# Side-chain swaps in a nanobody against ribosomal silencing factor RsfS

The target is the bacterial ribosomal silencing factor RsfS.

Target sequence: MEKTLPQHINIAMDAALDKKGFNLSLLDVSSLTPICDYFLIVSASSTIQVKAIVDNIEEKLSEIGLTPYRIEGKNAARWVLMDYGDLVVHVFVEEEREFYDLERLWRTAENYRHDVVDKV

Starting nanobody, numbered sequentially rather than by an antibody scheme: EVQLVESGGGVVQPGGSLRLSCAASGFSFSDPISYWYRQAAGIERELIAAIIRFEITFYVDSVKGRFTISRDNSENTMYLQMNSLRAEDTGLYYCARPSPQYDDSSGKYKPVDSWGQGTLVTVSS

Structure prediction before any mutation:
């Protein structure tokens, strides 16, 4: 397992797991898009849980001085995107994640970071 | 009622450029994901580009570097800028959105809701 992940990505993953986020995927998309280096994709069971995950990620990253450049989708909370520059976090209600199926487009065998624990 | 209207197709020489437009009503391109597909004669429609929030884009290898997907949310219009066109780019081009219908046989949602008329691109020498 590679240990070179930036600290803030580890903090974001831990913050998502603290609020029972599941089916975590970490994709290295640096060769696929110029916008960011990583997608972190997290599932939640409800819009309330999506908000809890998003709030906890914001809180934990703010403790190391990081705030998102932009957040979109927070009011409806079915698919929230959080832009931290090199990292874009996607937090989905499970049904919404299945509907859009972003991994069909951006996931390859080579870019999936297998060090993410899937608890669901 | 959702309507998608493609336009901007035409006849061009190899190496030429075209800009396709997709006007939408009944849904918003600022919402989650939109696609461009194309269909050559005798072949199934193929996805060639997609765009999501934050203007994050996807391209298949055959068009990467030559085609650019974009959108203007104020006009609810999506675009495909096609440069360095080749004969193999000839076909009908469609814009699309994901289907809300679940496909029991695949265990996933259908990838595309409905198809418009398309706009024809012909690249001929």
């Amino acid at each position: 397992m590679e240990k070179t992940l930036p600290q803030h990505i580890n903090i974001a993953m831990d913050a998502a797991l603290d609020k029972k986020g599941f089916n975590l995927s970490l994709l290295d998309v640096s060769s696929l898009t110029p916008i960011c280096d990583y997608f972190l994709i997290v599932s939640a069971s409800s819009t309330i849980q999506v908000k809890a995950i998003v709030d906890n990620i914001e809180e934990k990253l703010s403790e190391i001085g990081l705030t998102p450049y932009r957040i979109e989708g927070k009011n409806a909370a079915r698919w929230v995107l959080m832009d931290y520059g090199d990292l874009v976090v996607h937090v989905f209600v499970e049904e919404e994640r299945e509907f859009y199926d972003l991994e069909r487009l951006w996931r390859t065998a080579e870019n999936y970071r297998h060090d993410v624990v899937d608890k669901v | 009622e959702v309507q998608l209207v493609e336009s901007g197709g035409g006849v061009v020489q190899p190496g030429g450029s075209l800009r396709l437009s997709c006007a939408a009503s009944g849904f918003s391109f600022s919402d989650p994901i939109s696609y461009w597909y194309r269909q050559a004669a005798g072949i199934e429609r193929e996805l060639i580009a997609a765009i999501i929030r934050f203007e994050i884009t996807f391209y298949v290898d055959s068009v990467k570097g030559r085609f650019t997907i974009s959108r203007d949310n104020s006009e609810n219009t999506m675009y495909l800028q096609m440069n360095s066109l080749r004969a193999e780019d000839t076909g009908l081009y469609y814009c699309a959105r994901p289907s809300p219908q679940y496909d029991d046989s695949s265990g996933k949602y259908k990838p595309v809701d409905s198809w418009g008329q398309g706009t024809l691109v012909t690249v001929s020498s």

All structures and outcomes here are computed predictions, not measurements.

## Round 1: F54Q

The swap F54Q, in CDR2, is predicted to be deleterious. In the starting design, Phe54 rests against the target's Arg70, Glu72, Leu81 and Asp83, all in β-strands. With glutamine, the nanobody has no reliable placement. The ring probably covers the leucine and the aliphatic stems of its charged neighbours better than an amide can. The starting design remains the parent, the best design so far.

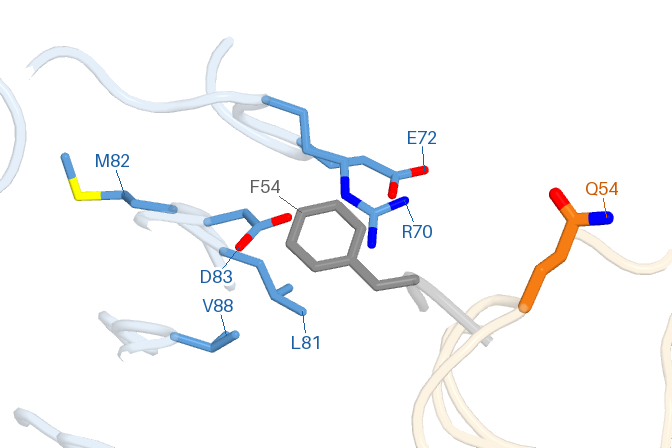
F54Q laid onto the parent's pose near target Arg70, Glu72, Leu81 and Asp83, with the old side chain gray, the new one orange and target residues blue. In every panel, a dashed line is a polar contact in that particular model; a bond that most other predictions lack is treated as absent in the text.

## Round 2: P100R

With P100R in CDR3, predicted binding is improved. The proline only grazes the target's Phe99, whereas arginine lies against that ring and forms a salt bridge with target Glu96. A long aliphatic stem ending in a positive charge seems well matched to a helix offering both an aromatic and an acidic group. Although binder Tyr35 loses its hydrogen bond to target Arg104, and binder Tyr109 leaves target Glu98, this variant becomes the parent.

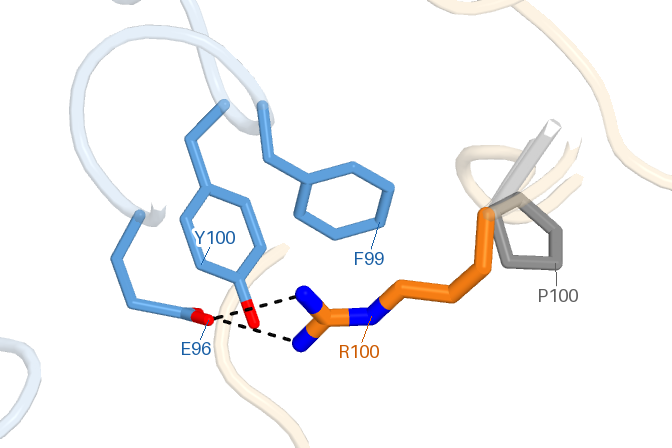
P100R beside target Glu96, Phe99 and Tyr100.

## Round 3: I33A and R100L

Pairing I33A in CDR1 with R100L in CDR3 comes out behind in the prediction. Alanine gives up the contact that Ile33 makes with target Tyr100, and leucine holds neither Glu96 nor Phe99 of the target. The nanobody also shifts, rearranging its CDR2 contacts. Either the shorter side chain or the missing charge could be responsible, and neither swap is kept.

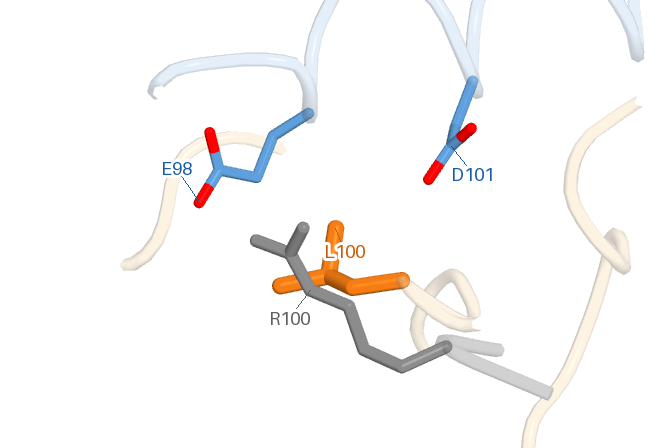
R100L near target Glu98 and Asp101, with the parent laid onto the new pose.

## Round 4: R53K and F54K

The predicted effect of R53K and F54K, neighbours in CDR2, is negative. Lys53 touches the target's Glu72 and Trp79 but lacks arginine's contact with Leu81 and its hydrogen bond to the Trp79 backbone. Lys54 finds no lasting partner, and a new salt bridge from binder Glu55 to target Arg70 does not make up the difference. As in round 1, a flexible polar side chain appears to be a poor substitute for the ring. The parent stands.

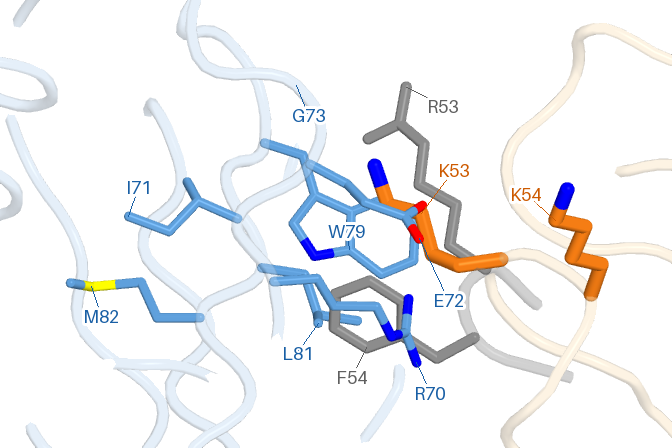
R53K and F54K with target Arg70, Glu72, Trp79 and Leu81.

## Round 5: E55G and I56S

Together, the CDR2 swaps E55G and I56S are predicted to destabilize the complex severely. In the parent, Glu55 merely brushes target Ile35, while Ile56 sits among the target's Ile35, Phe39, Val88 and Trp106. The variant cannot be placed with confidence. Serine would leave this hydrophobic patch poorly filled, and glycine may loosen the loop. Both are dropped.

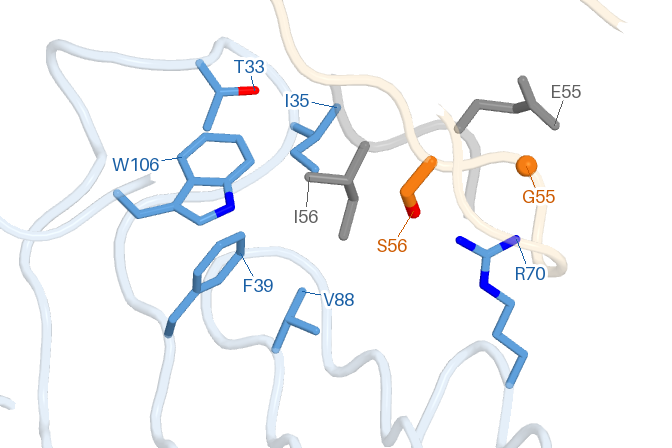
I56S and E55G with target Ile35, Phe39, Arg70, Val88 and Trp106.

## Round 6: P32S and I56S

When P32S in CDR1 accompanies I56S, predicted binding is greatly reduced. The parent's Pro32 lies against the target's Trp79 and Tyr100, a common pairing of proline with aromatic rings. With serine there and at position 56, no dependable binding mode emerges. The loss of nonpolar surface is a likely cause, though the two swaps cannot be weighed separately. The parent is retained.

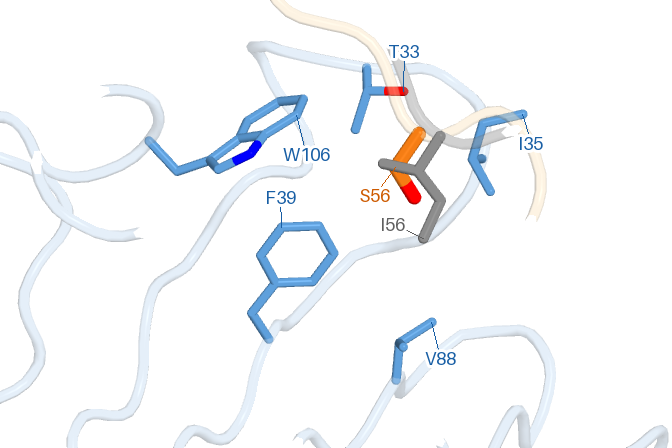
I56S among target Thr33, Ile35, Phe39, Val88 and Trp106.

## Round 7: P32S and I52K

A variant carrying P32S and the CDR2 swap I52K comes out far behind in the prediction. Ile52 ordinarily touches the target's Trp79 and Trp106, sharing the former with binder Pro32. After the swaps, the nanobody's position is uncertain. Lysine would bring a charge into nonpolar surroundings, where shedding its water is probably costly. The parent does not change.

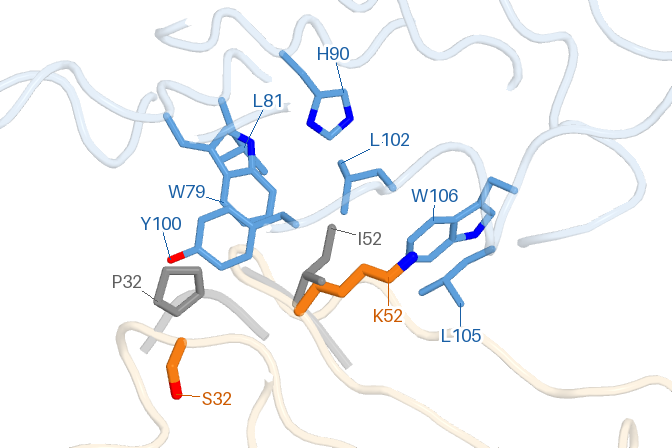
I52K and P32S laid onto the parent's pose, near target Trp79, Tyr100 and Trp106.

## Round 8: E55V and F58R

Combining E55V and F58R in CDR2 is predicted to be strongly deleterious. Glu55 is peripheral in this parent, but Phe58 leans on Leu105 and Trp106 in a target helix. The variant yields no trustworthy pose from which to read new contacts. Trading an aromatic ring for a charge on this hydrophobic surface is the likelier problem, although valine may contribute. Neither swap goes forward.

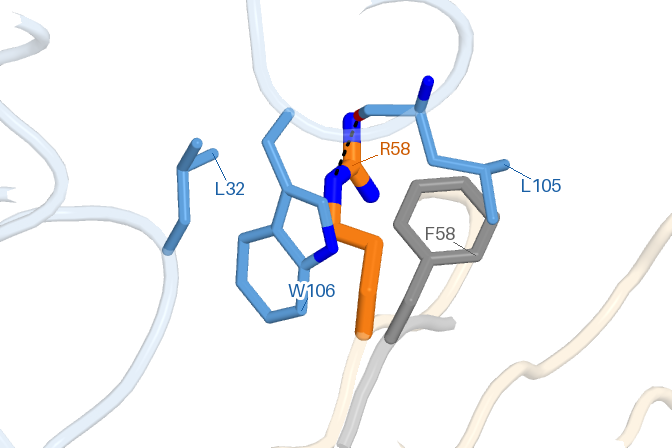
F58R beside target Leu32, Leu105 and Trp106.

## Round 9: S99K and Y109H

The CDR3 swaps S99K and Y109H are predicted to be beneficial. Binder residue 99 only skims the target's Phe99, whether it is serine or lysine, and histidine loses the contact that Tyr109 makes with that same ring. These contacts do not explain the gain. Both swaps pass into the new parent.

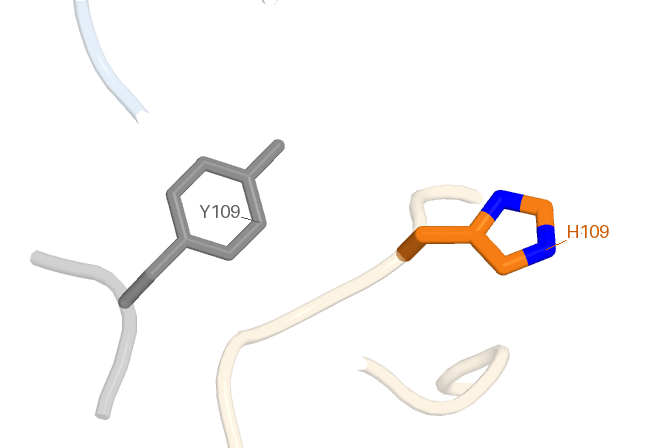
Y109H, with the parent laid onto the new pose and no target residue close enough to draw.

## Round 10: P32S and R100P

For P32S with the reversion R100P, the predicted effect is sharply negative. The swaps remove the proline that meets target Trp79 and Tyr100 and the arginine that engages target Glu96 and Phe99, leaving no well-defined complex. Round 2 already favors arginine at position 100. Yet the starting design holds a pose with proline there, which suggests that Ser32 adds a cost of its own. The parent is kept.

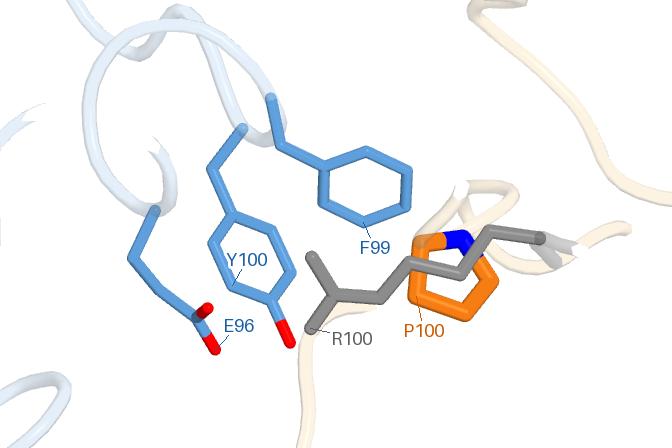
R100P next to target Glu96, Phe99 and Tyr100.

## Round 11: R53P and K110I

Introducing R53P in CDR2 and K110I in CDR3 is predicted to stabilize the complex. Pro53 still rests on the target's Glu72 and Leu81, but forfeits arginine's salt bridge to Glu72 and hydrogen bond to the Trp79 backbone. Binder residue 110 has no consistent target contact in either form. Elsewhere, binder Asp31 gains a hydrogen bond to target Tyr100, while binder Ile52 parts from target Trp79. Proline may stiffen CDR2 in a useful shape, but the gain belongs to the pair, and both join the parent.

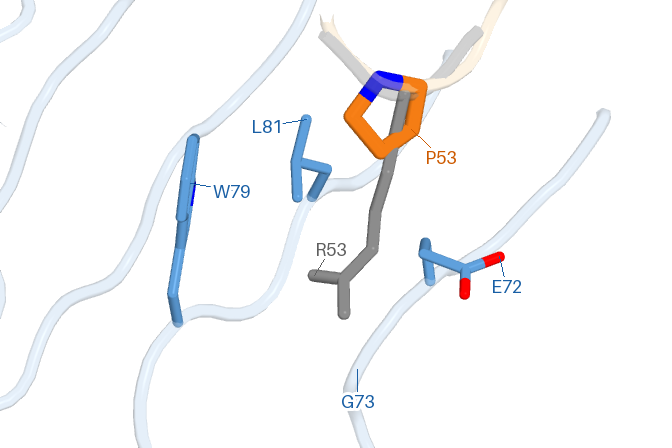
R53P with target Glu72, Gly73, Trp79 and Leu81.

## Round 12: E55D and K99N

Predicted binding is essentially unchanged by E55D in CDR2 and K99N in CDR3. In the current parent, Glu55 forms a salt bridge with target Arg70; the shorter aspartate loses it and only grazes target Ile35. Asn99, like lysine, scarcely meets target Phe99. Meanwhile, binder Arg100 no longer lies close to the like-charged target Arg78. Either the bridge is worth little or the changes offset each other. The parent stays.

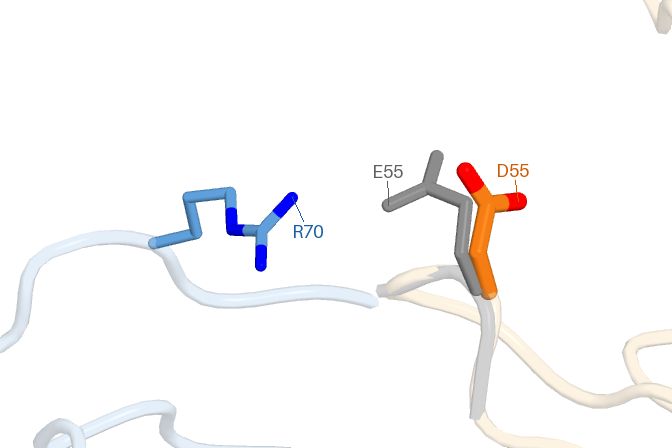
E55D and target Arg70.

## Round 13: I52K and E55G

With I52K and E55G together in CDR2, predicted binding is much reduced. The parent's Ile52 contacts target Trp106 and its Glu55 pairs with target Arg70, whereas the variant has no convincing placement. Since round 12 tolerates losing that salt bridge, suspicion falls on a charge beside tryptophan or on the flexibility of glycine. Both swaps are set aside.

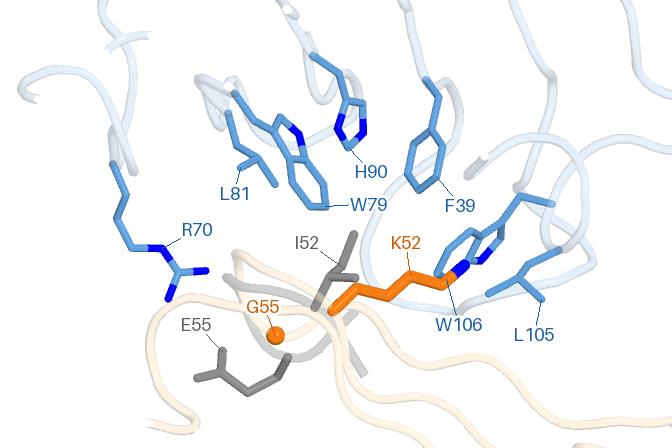
I52K and E55G laid onto the parent's pose, near target Arg70, Trp79 and Trp106.

## Round 14: F54D and E55G

The CDR2 pair F54D and E55G is predicted to be highly deleterious. Phe54 now spans the target's Arg70, Ile71, Glu72, Leu81, Asp83 and Val88. The variant's binding geometry is unresolved, but aspartate would remove that broad cover and put a negative charge near two target carboxylates. This reading fits the other swaps at position 54, though Gly55 may share the blame. The parent carries on.

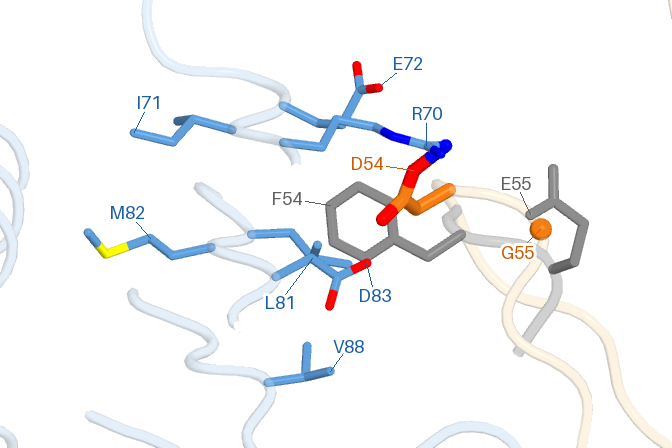
F54D and E55G with target Arg70, Glu72, Leu81, Asp83 and Val88.

## Round 15: A50V and I52D

A50V and I52D, both in CDR2, come out far behind in the prediction. Ala50 lightly touches target Leu105, and Ile52 meets the adjacent Trp106. With both replaced, no credible pose remains. Aspartate, like lysine, probably suits this nonpolar site poorly, and the bulkier valine may add crowding. Neither is adopted.

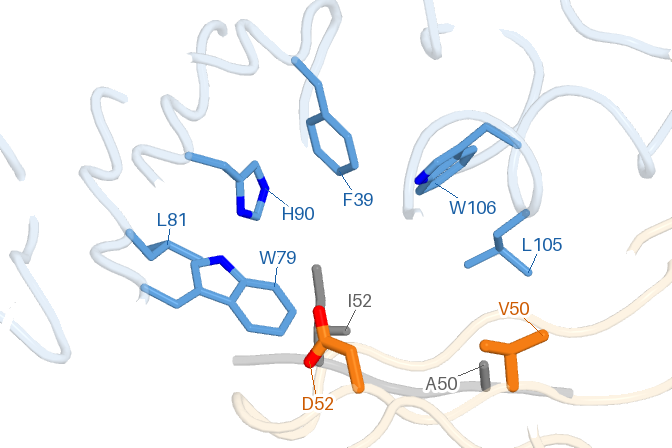
I52D and A50V near target Trp79, Leu105 and Trp106.

## The resulting design

The best design is the parent from round 11. It carries R53P, S99K, P100R, Y109H and K110I, and comes out far ahead of the start in the prediction, with an interface modelled at moderate confidence.

Final sequence: EVQLVESGGGVVQPGGSLRLSCAASGFSFSDPISYWYRQAAGIERELIAAIIPFEITFYVDSVKGRFTISRDNSENTMYLQMNSLRAEDTGLYYCARPKRQYDDSSGKHIPVDSWGQGTLVTVSS

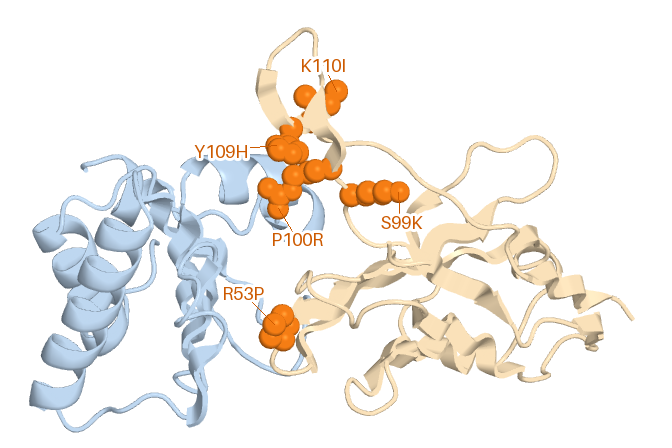
The final complex, with RsfS pale blue, the nanobody pale orange and the side chains that differ from the start as orange spheres.

## What RsfS asks of a binder

The predictions favor a largely hydrophobic CDR2: an aromatic ring at position 54 over the target's strands around Leu81, branched aliphatic side chains at 52 and 56 against target Trp106, and another aromatic at 58 beside target Leu105. Proline is accommodated at 53, and the salt bridge from 55 appears dispensable.

In CDR1, they favor retaining the nonpolar Pro32 and Ile33 against target Tyr100. In CDR3, they favor arginine at 100, reaching the target's Glu96 and Phe99; this is the only predicted gain traced to a single swap.

The predictions disfavor charges at binder positions 52 and 58, polar or charged replacements at 54, serine at 32 or 56, and possibly glycine at 55. Most of these cautions rest on paired swaps, so the overall pattern is firmer than any one assignment: keep the target's nonpolar patches covered, and place charge where an opposite charge can meet it.